# Designing a nanobody against a TusA family sulfurtransferase

A histidine stands on a β-strand of our target, a sulfurtransferase of the TusA family. Its ring can both pack against a partner and form hydrogen bonds, and nearby lies a helix bearing charged and nonpolar side chains. Our binder is a nanobody of 126 residues. Every structure and every effect described here comes from computation rather than measurement.

Target sequence: MGEAGEGHGITHRLDVLGFNCPVPVAKTREALEELANGNVLEVLADDPETLQDMPLLIGRGPHALLEVNKEEGEIRFVIEVKA

Starting nanobody: QVQLVESGGGLVQAGGSLRLSCAVSGRTDSINAIGWFRQAPGKEREFVAGILWSNGRSYVADSAKGRFTISRDNAKNSVYLQMDSLKPEDTALYYCAADVRDRVFMSLAADEYDYWGQGTQVTVSS

A model of the two together, with the target as the first chain:
Amino acid sequence: MGEAGEGHGITHRLDVLGFNCPVPVAKTREALEELANGNVLEVLADDPETLQDMPLLIGRGPHALLEVNKEEGEIRFVIEVKA
Amino acid sequence: QVQLVESGGGLVQAGGSLRLSCAVSGRTDSINAIGWFRQAPGKEREFVAGILWSNGRSYVADSAKGRFTISRDNAKNSVYLQMDSLKPEDTALYYCAADVRDRVFMSLAADEYDYWGQGTQVTVSS
């Protein structure tokens, strides 16, 4: 059981700033496969294609996309792991 | 195995600064991340800041954002926590810890860190 960093009880953080398609989605998929039910993954990206690609990835699987927030070129995704 | 030794703690007045050091030795090539955690009396250990070993990218918890900075000196195998604008609620035993699991993300959960220092006390007087 992880301790929260903030807001949604973040337990894990993936930094994919500076990476372009397909790397942000690929690394997110890889991370989600290693996490346990109830973990909350924060993903930080700056490739605008992730606004389309990340919801598509999450929508195809069991995990829940809790938040998408874009500010000043950074895009923050909060994903609850359902395994 | 990895060994961690903290130093730099002490008593400081509110508004002051301290720099904590974490000397890292042993199988340092196995490290994914170094994290700083703190524990106040009666509370669980709380993530403060972390740094990925391979690329130096860092994250600071919201409670310390803007006040604390984590950095690494590759030549000395040391990790530093610069703490500015200290508040009485920052009073705690501060630990550095190493995550040696093979993964692409940083964990904020204390139970996912495999190696721990003995801690260094920081006391901020009001």

Numbering runs sequentially along each chain, without an antibody numbering scheme. All mutations are in the binder, and each mutant is compared with the working design, the best one so far.

At the start, the binder's CDR3 pairs with the target's strand through the backbone of Met106 and Leu108, while its Phe105 lies between strand and helix. The binder's Glu112 meets that histidine, the target's His12. From CDR2, Arg57 reaches the target's Asp15 and Leu17, and Tyr59 rests on the target's Arg13.

## Between strand and helix

Introducing phenylalanine 105 to leucine and serine 107 to aspartate sharply lowers predicted affinity. Phe105 originally packs against the target's His12, Leu14, Ala31, Glu34 and Leu35, whereas Ser107 only grazes Thr11 and His12. The mutant has no reliable pose, so its contacts are unknown. Leucine may cover this broad patch poorly, but the new charge could also contribute.

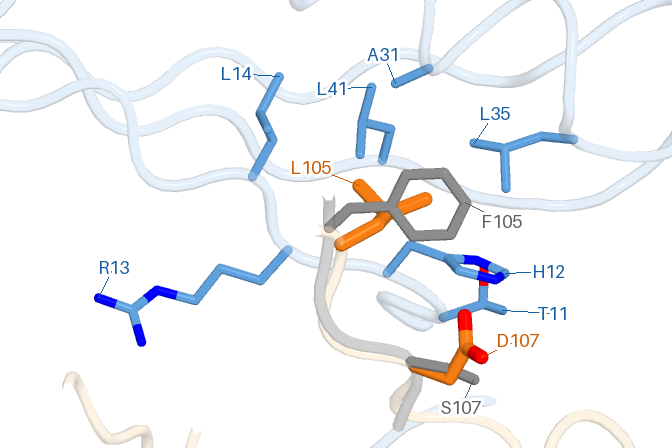
Phenylalanine 105 to leucine and serine 107 to aspartate near the target's His12, Leu14 and Ala31, with old side chains gray, new ones orange and target residues blue. Throughout, dashed lines are the polar contacts of just the one model drawn; only those that persist from model to model count as bonds in the text.

Against the working design, aspartate 102 to valine, phenylalanine 105 to tryptophan and serine 107 to alanine are predicted to leave a far poorer binder. No trustworthy complex emerges. Asp102 and Ser107 make only marginal contact beforehand, so suspicion falls on tryptophan, whose double ring may not fit where phenylalanine does.

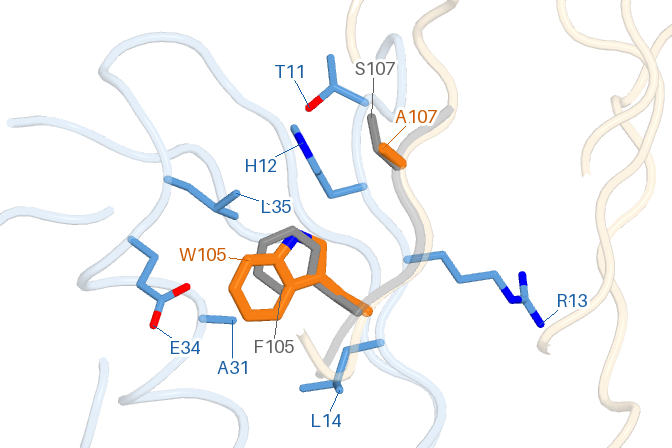
Phenylalanine 105 to tryptophan and serine 107 to alanine, with the target's His12, Leu14, Glu34 and Leu35.

## Along the target's strand

Under serine 58 to aspartate and methionine 106 to glutamine, predicted binding is worse. Position 58 still brushes the target's Arg13, and position 106 keeps its backbone hydrogen bond to that residue. Such a bond needs no particular side chain, and the contacts leave the decline unexplained.

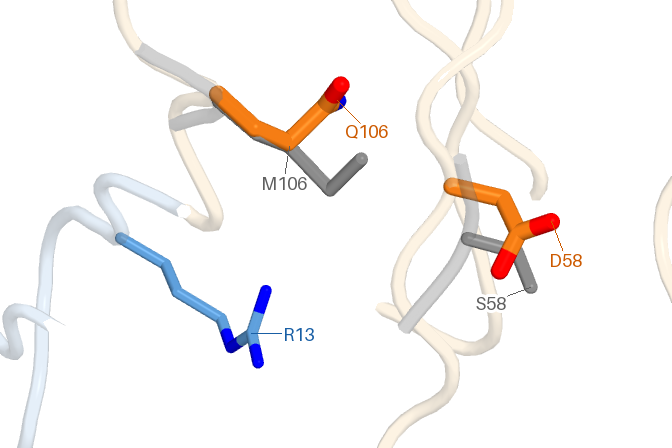
Methionine 106 to glutamine and serine 58 to aspartate beside the target's Arg13.

Here we examine serine 58 to aspartate, aspartate 102 to leucine and leucine 108 to isoleucine. Predicted binding is greatly diminished, and the binder cannot be placed with confidence. Of the original residues, Leu108 does the most, packing on the target's Ile10 and Thr11 and pairing with the Thr11 backbone. Isoleucine branches closer to the main chain and might disturb that fit.

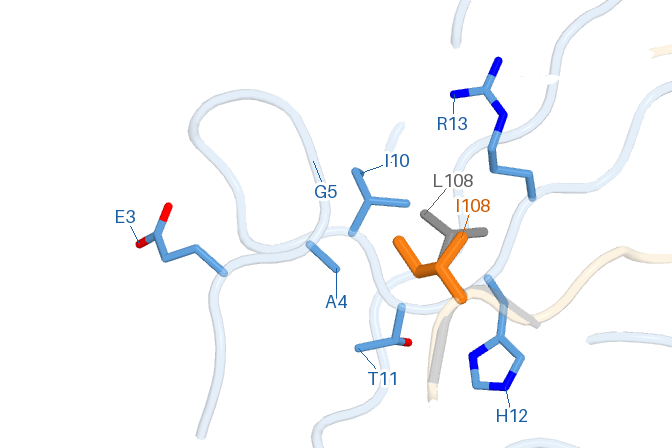
Leucine 108 to isoleucine, with the target's Ile10, Thr11 and His12.

The mutant with phenylalanine 105 to leucine and leucine 108 to glutamine is predicted to perform far worse than the working design. Leu105 reaches only the target's Leu14 and Ala31, giving up His12, Glu34 and Leu35. Gln108 keeps the backbone bond to Thr11 but loses the packing, and the binder's Arg57 loses its bond to the target's Leu17 backbone. Strand pairing apparently cannot make up for these losses.

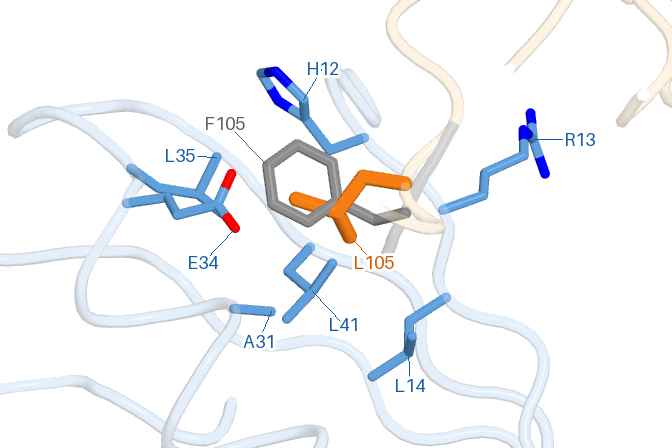
Phenylalanine 105 to leucine among the target's His12, Leu14, Ala31 and Leu35.

## CDR2 and the flanks of CDR3

Introducing arginine 57 to methionine, aspartate 102 to glutamate and phenylalanine 105 to leucine steeply reduces expected affinity. There is no dependable pose to inspect. Arg57 normally forms a salt bridge with the target's Asp15 and a hydrogen bond to the Leu17 backbone. Methionine's side chain can supply neither, and the ring at 105 is gone as well.

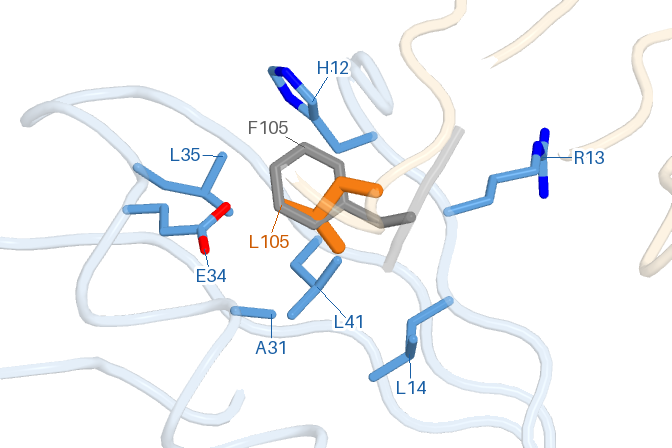
Phenylalanine 105 to leucine, with the target's Leu14, Ala31, Glu34 and Leu35.

Arginine 57 to tyrosine with glutamate 112 to arginine is predicted to make a much poorer binder, again without a credible pose. Tyrosine has no charge to offer the target's Asp15, while arginine replaces an acceptor suited to the target's His12 with a long, positive donor. Either mismatch could be responsible.

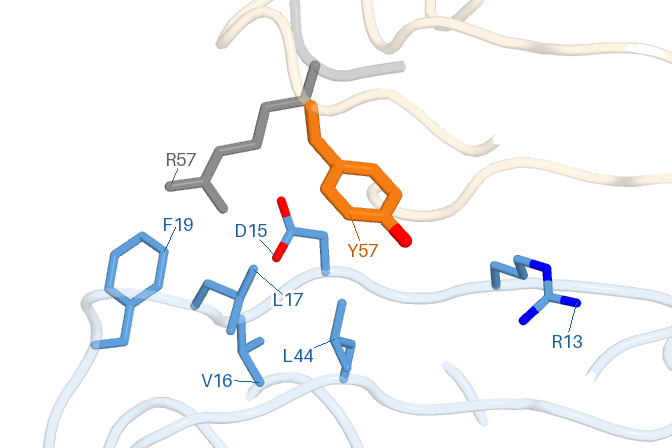
Arginine 57 to tyrosine beside the target's Asp15, Leu17 and Phe19.

With methionine 106 to isoleucine and leucine 108 to isoleucine, modelled binding is far worse. The original residues pair with the backbone of the target's Arg13 and Thr11, but the mutant's placement is uncertain. Isoleucine generally suits strands, so local fit may matter more here. Ile108 is shared with an earlier large decline, although it is never tested alone.

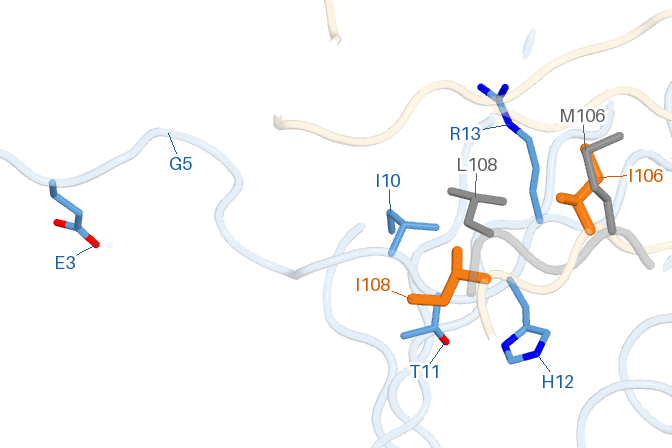
Leucine 108 to isoleucine and methionine 106 to isoleucine along the target's Thr11, His12 and Arg13.

Consider alanine 109 to isoleucine with glutamate 112 to histidine. Predicted binding falls steeply. Position 109 shifts its packing from the target's Gly2 to Thr11, and His112 keeps a hydrogen bond to the target's His12 but no longer packs on it. The binder's Ser58 and Ser107 gain hydrogen bonds to Arg13 and His12, respectively. Losing glutamate's charge and packing may outweigh those gains, though the contacts hardly explain so large a drop.

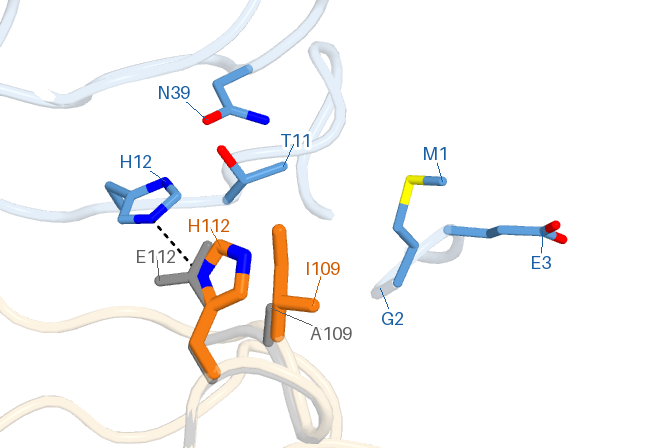
Alanine 109 to isoleucine and glutamate 112 to histidine near the target's Gly2, Thr11 and His12.

The mutant combining tyrosine 59 to arginine, phenylalanine 105 to tyrosine and aspartate 111 to tryptophan is predicted to fall short of the working design. Arg59 gains salt bridges to the target's Glu6 and Glu42, but sits near the like charges of Arg13 and Arg76. Tyr105 retains most of the ring's packing and hydrogen-bonds to Glu34. Trp111 trades a bond to the target's Met1 backbone for packing on Met1 and Gly2. Repulsion may offset the new attractions.

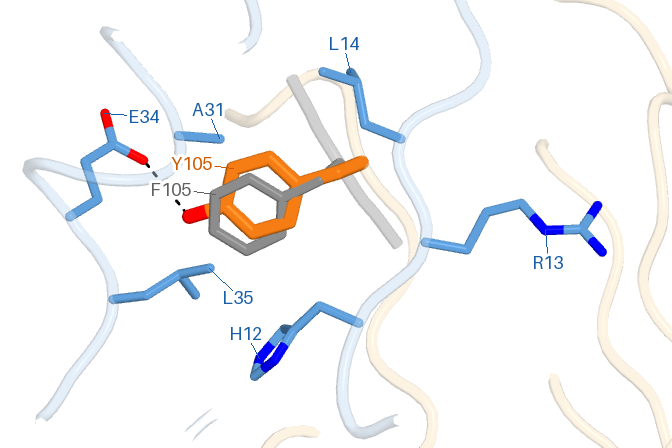
Phenylalanine 105 to tyrosine, with the target's His12, Leu14, Ala31 and Glu34.

## The middle of CDR3 and its surroundings

Introducing tyrosine 59 to methionine, phenylalanine 105 to tryptophan and serine 107 to proline greatly lowers predicted affinity. No convincing pose remains. The mutations remove the ring resting on the target's Arg13 and enlarge the one beside Leu14. Proline also restricts the backbone between the strand-pairing residues, so several explanations compete.

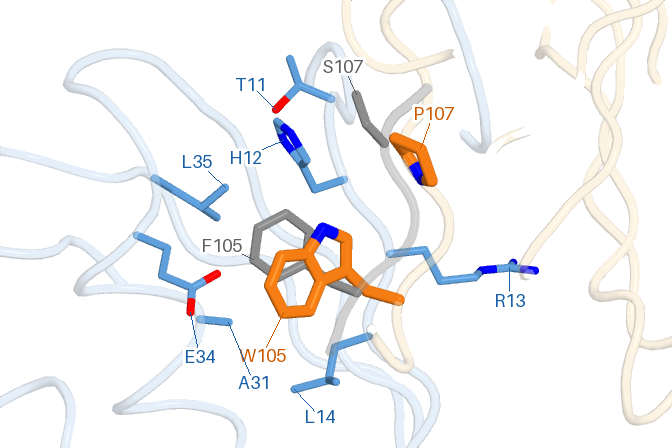
Phenylalanine 105 to tryptophan and serine 107 to proline near the target's Thr11, His12 and Leu14.

Phenylalanine 105 to alanine with methionine 106 to tryptophan is expected to leave a far poorer binder. Ala105 merely skims the patch that phenylalanine covers, and the binder's Glu112 stops packing on the target's His12. Trp106 keeps its backbone bond and adds packing on the target's Arg13, while the binder's Val104 backbone gains a bond to Glu34. These additions seem unable to replace the missing ring.

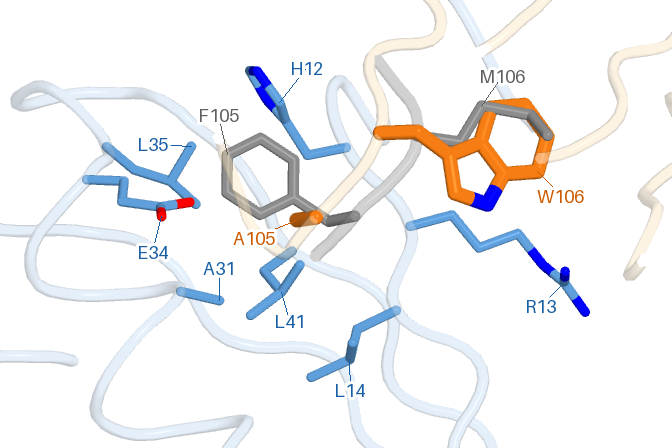
Phenylalanine 105 to alanine and methionine 106 to tryptophan, with the target's Arg13, Leu14 and Ala31.

Under asparagine 32 to phenylalanine, arginine 57 to leucine and alanine 109 to arginine, predicted binding is worse. Position 32, in CDR1, has no stable target contact before or after. Arg109 packs on the target's Thr11 and His12 instead of Gly2, and the binder's Val104 settles against Ala31. Leu57, however, loses its hold on the target's Asp15 and Leu17, which is the likeliest cost.

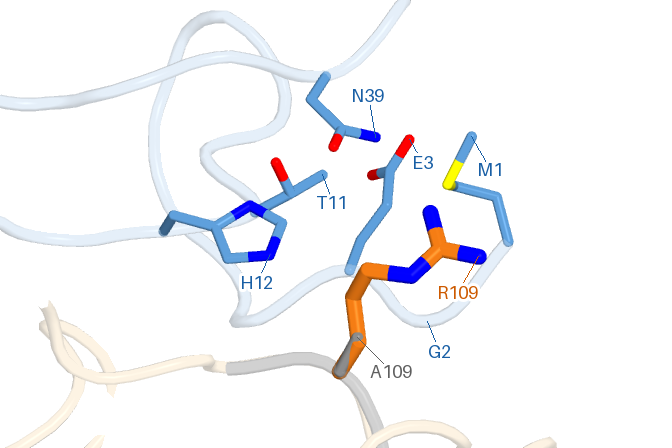
Alanine 109 to arginine near the target's Gly2, Thr11 and His12.

Here the mutations are aspartate 102 to serine and phenylalanine 105 to leucine. They strongly diminish predicted binding. Ser102 loses a faint contact with the target's Glu34, and the binder's Arg103 gains a salt bridge to it. Leu105 packs on Leu14, Ala31 and Leu35 but misses His12 and Glu34. Because position 102 contributes so little directly, this suggests that the ring's reach matters.

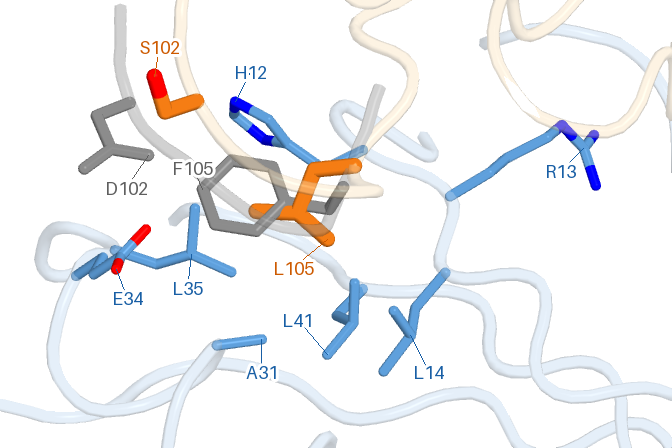
Phenylalanine 105 to leucine and aspartate 102 to serine, with the target's His12, Leu14 and Glu34.

The mutant with serine 107 to arginine, alanine 109 to threonine and glutamate 112 to proline is predicted to fare far worse than the working design. Its pose is unresolved. Proline cannot reproduce glutamate's hydrogen bond to the target's His12, and arginine might crowd a spot where serine only lightly meets the strand.

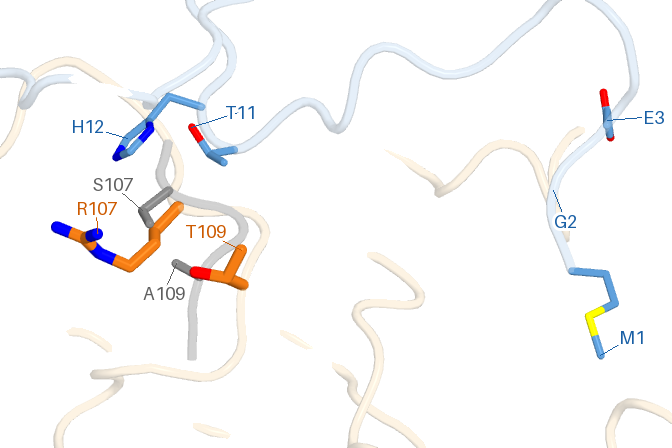
Alanine 109 to threonine and serine 107 to arginine near the target's Gly2, Thr11 and His12.

Introducing aspartate 99 to glycine, valine 104 to aspartate and methionine 106 to isoleucine raises predicted affinity. Val104 only grazes the target's Leu14, Lys27 and Glu30, whereas Asp104 forms a salt bridge with Lys27. Ile106 preserves the backbone bond to Arg13, and position 99 has no stable contact either way. The binder's Arg103 now pairs with Glu34, and its Arg57 adds a bond to the Asp15 backbone and packing on Phe19. Matching the helix's charges plausibly helps, though no mutation is isolated. This mutant becomes the working design.

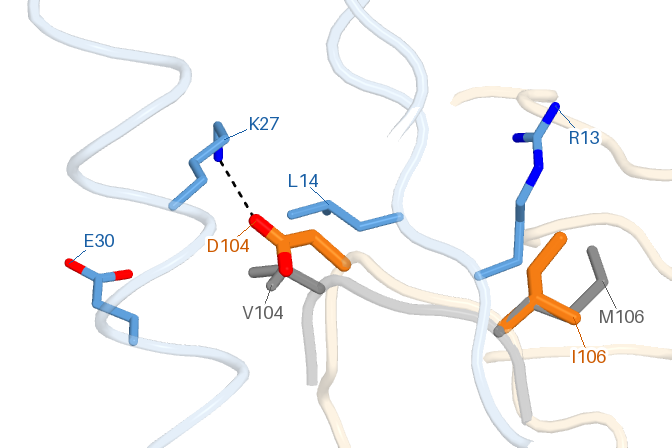
Methionine 106 to isoleucine and valine 104 to aspartate, with the target's Arg13, Lys27 and Glu30.

## Around the target's Thr11, His12 and Asp15

Against this working design, leucine 108 to alanine and alanine 109 to leucine are predicted to leave a better binder. Ala108 gives up packing on the target's Ile10 and His12 but keeps both packing and backbone pairing with Thr11. Position 109, which by now only brushes Thr11, packs on Thr11 and His12 as leucine. The bulk seems better placed one residue along. Both mutations are carried forward.

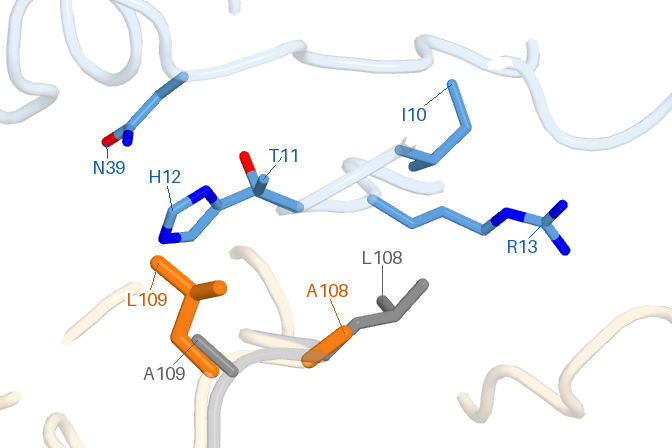
Leucine 108 to alanine and alanine 109 to leucine beside the target's Ile10, Thr11 and His12.

Under aspartate 104 to valine, isoleucine 106 to methionine and leucine 109 to alanine, predicted binding is far worse, with no reliable pose. These reversions remove the charge facing the target's Lys27 and the leucine against Thr11 and His12. With alanine at both 108 and 109, little side chain remains to cover the strand. Gly99 and Ala108 are evidently insufficient by themselves.

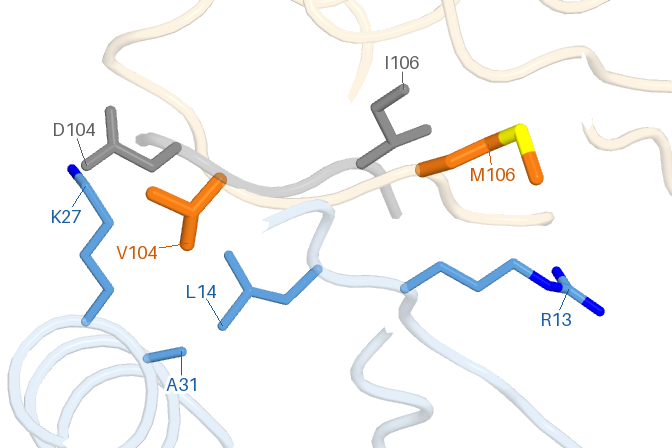
Aspartate 104 to valine and isoleucine 106 to methionine, with the target's Arg13, Leu14 and Lys27.

Here we examine arginine 57 to leucine and leucine 109 to proline. Predicted binding is severely diminished, and the complex cannot be modelled confidently. Leucine cannot reproduce arginine's polar bonds to the target's Asp15 and Leu17, while proline may both lose the packing on Thr11 and His12 and bend the loop. Their separate costs are unknown.

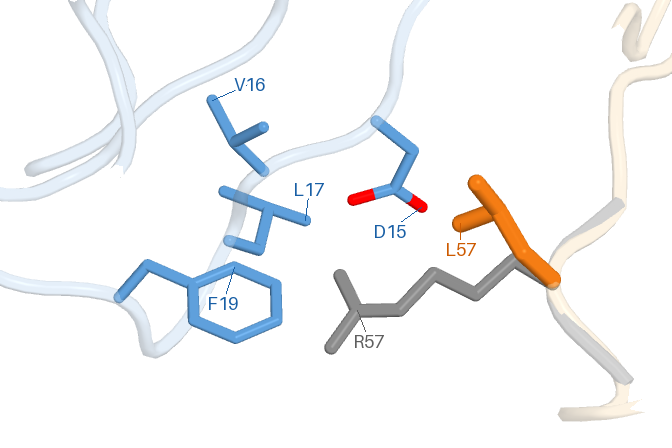
Arginine 57 to leucine, with the mutant laid onto the earlier design's pose beside the target's Asp15, Leu17 and Phe19.

## What the target asks of a binder

The best design carries Gly99, Asp104, Ile106, Ala108 and Leu109. It is predicted to bind far better than the starting nanobody, with a confidently modelled interface.

Final nanobody: QVQLVESGGGLVQAGGSLRLSCAVSGRTDSINAIGWFRQAPGKEREFVAGILWSNGRSYVADSAKGRFTISRDNAKNSVYLQMDSLKPEDTALYYCAAGVRDRDFISALADEYDYWGQGTQVTVSS

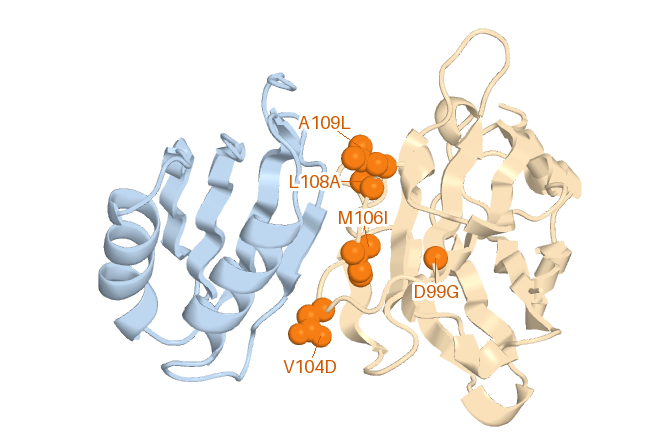
The whole final complex, with the target pale blue, the binder pale orange and side chains that differ from the start as orange spheres.

The predictions favor phenylalanine at binder position 105, spanning the target's strand and helix, and arginine at 57, engaging Asp15 and the Leu17 backbone. Every mutant replacing either fares worse, although always with other mutations present.

Along the strand, they favor backbone pairing from binder positions 106 and 108 to the target's Arg13 and Thr11, with isoleucine at 106 and a small residue at 108 followed by leucine at 109. The binder's Ser107 and Glu112 hydrogen-bond to the target's His12, and its Tyr59 covers Arg13. Along the helix, they favor complementary charges: aspartate at 104 for the target's Lys27, despite nearby Glu30, and arginines at 101 and 103 for Glu34.

The predictions argue against shrinking or enlarging the ring at 105, removing the charge at 57 or 112, leaving both 108 and 109 small, and placing proline at 107, 109 or 112.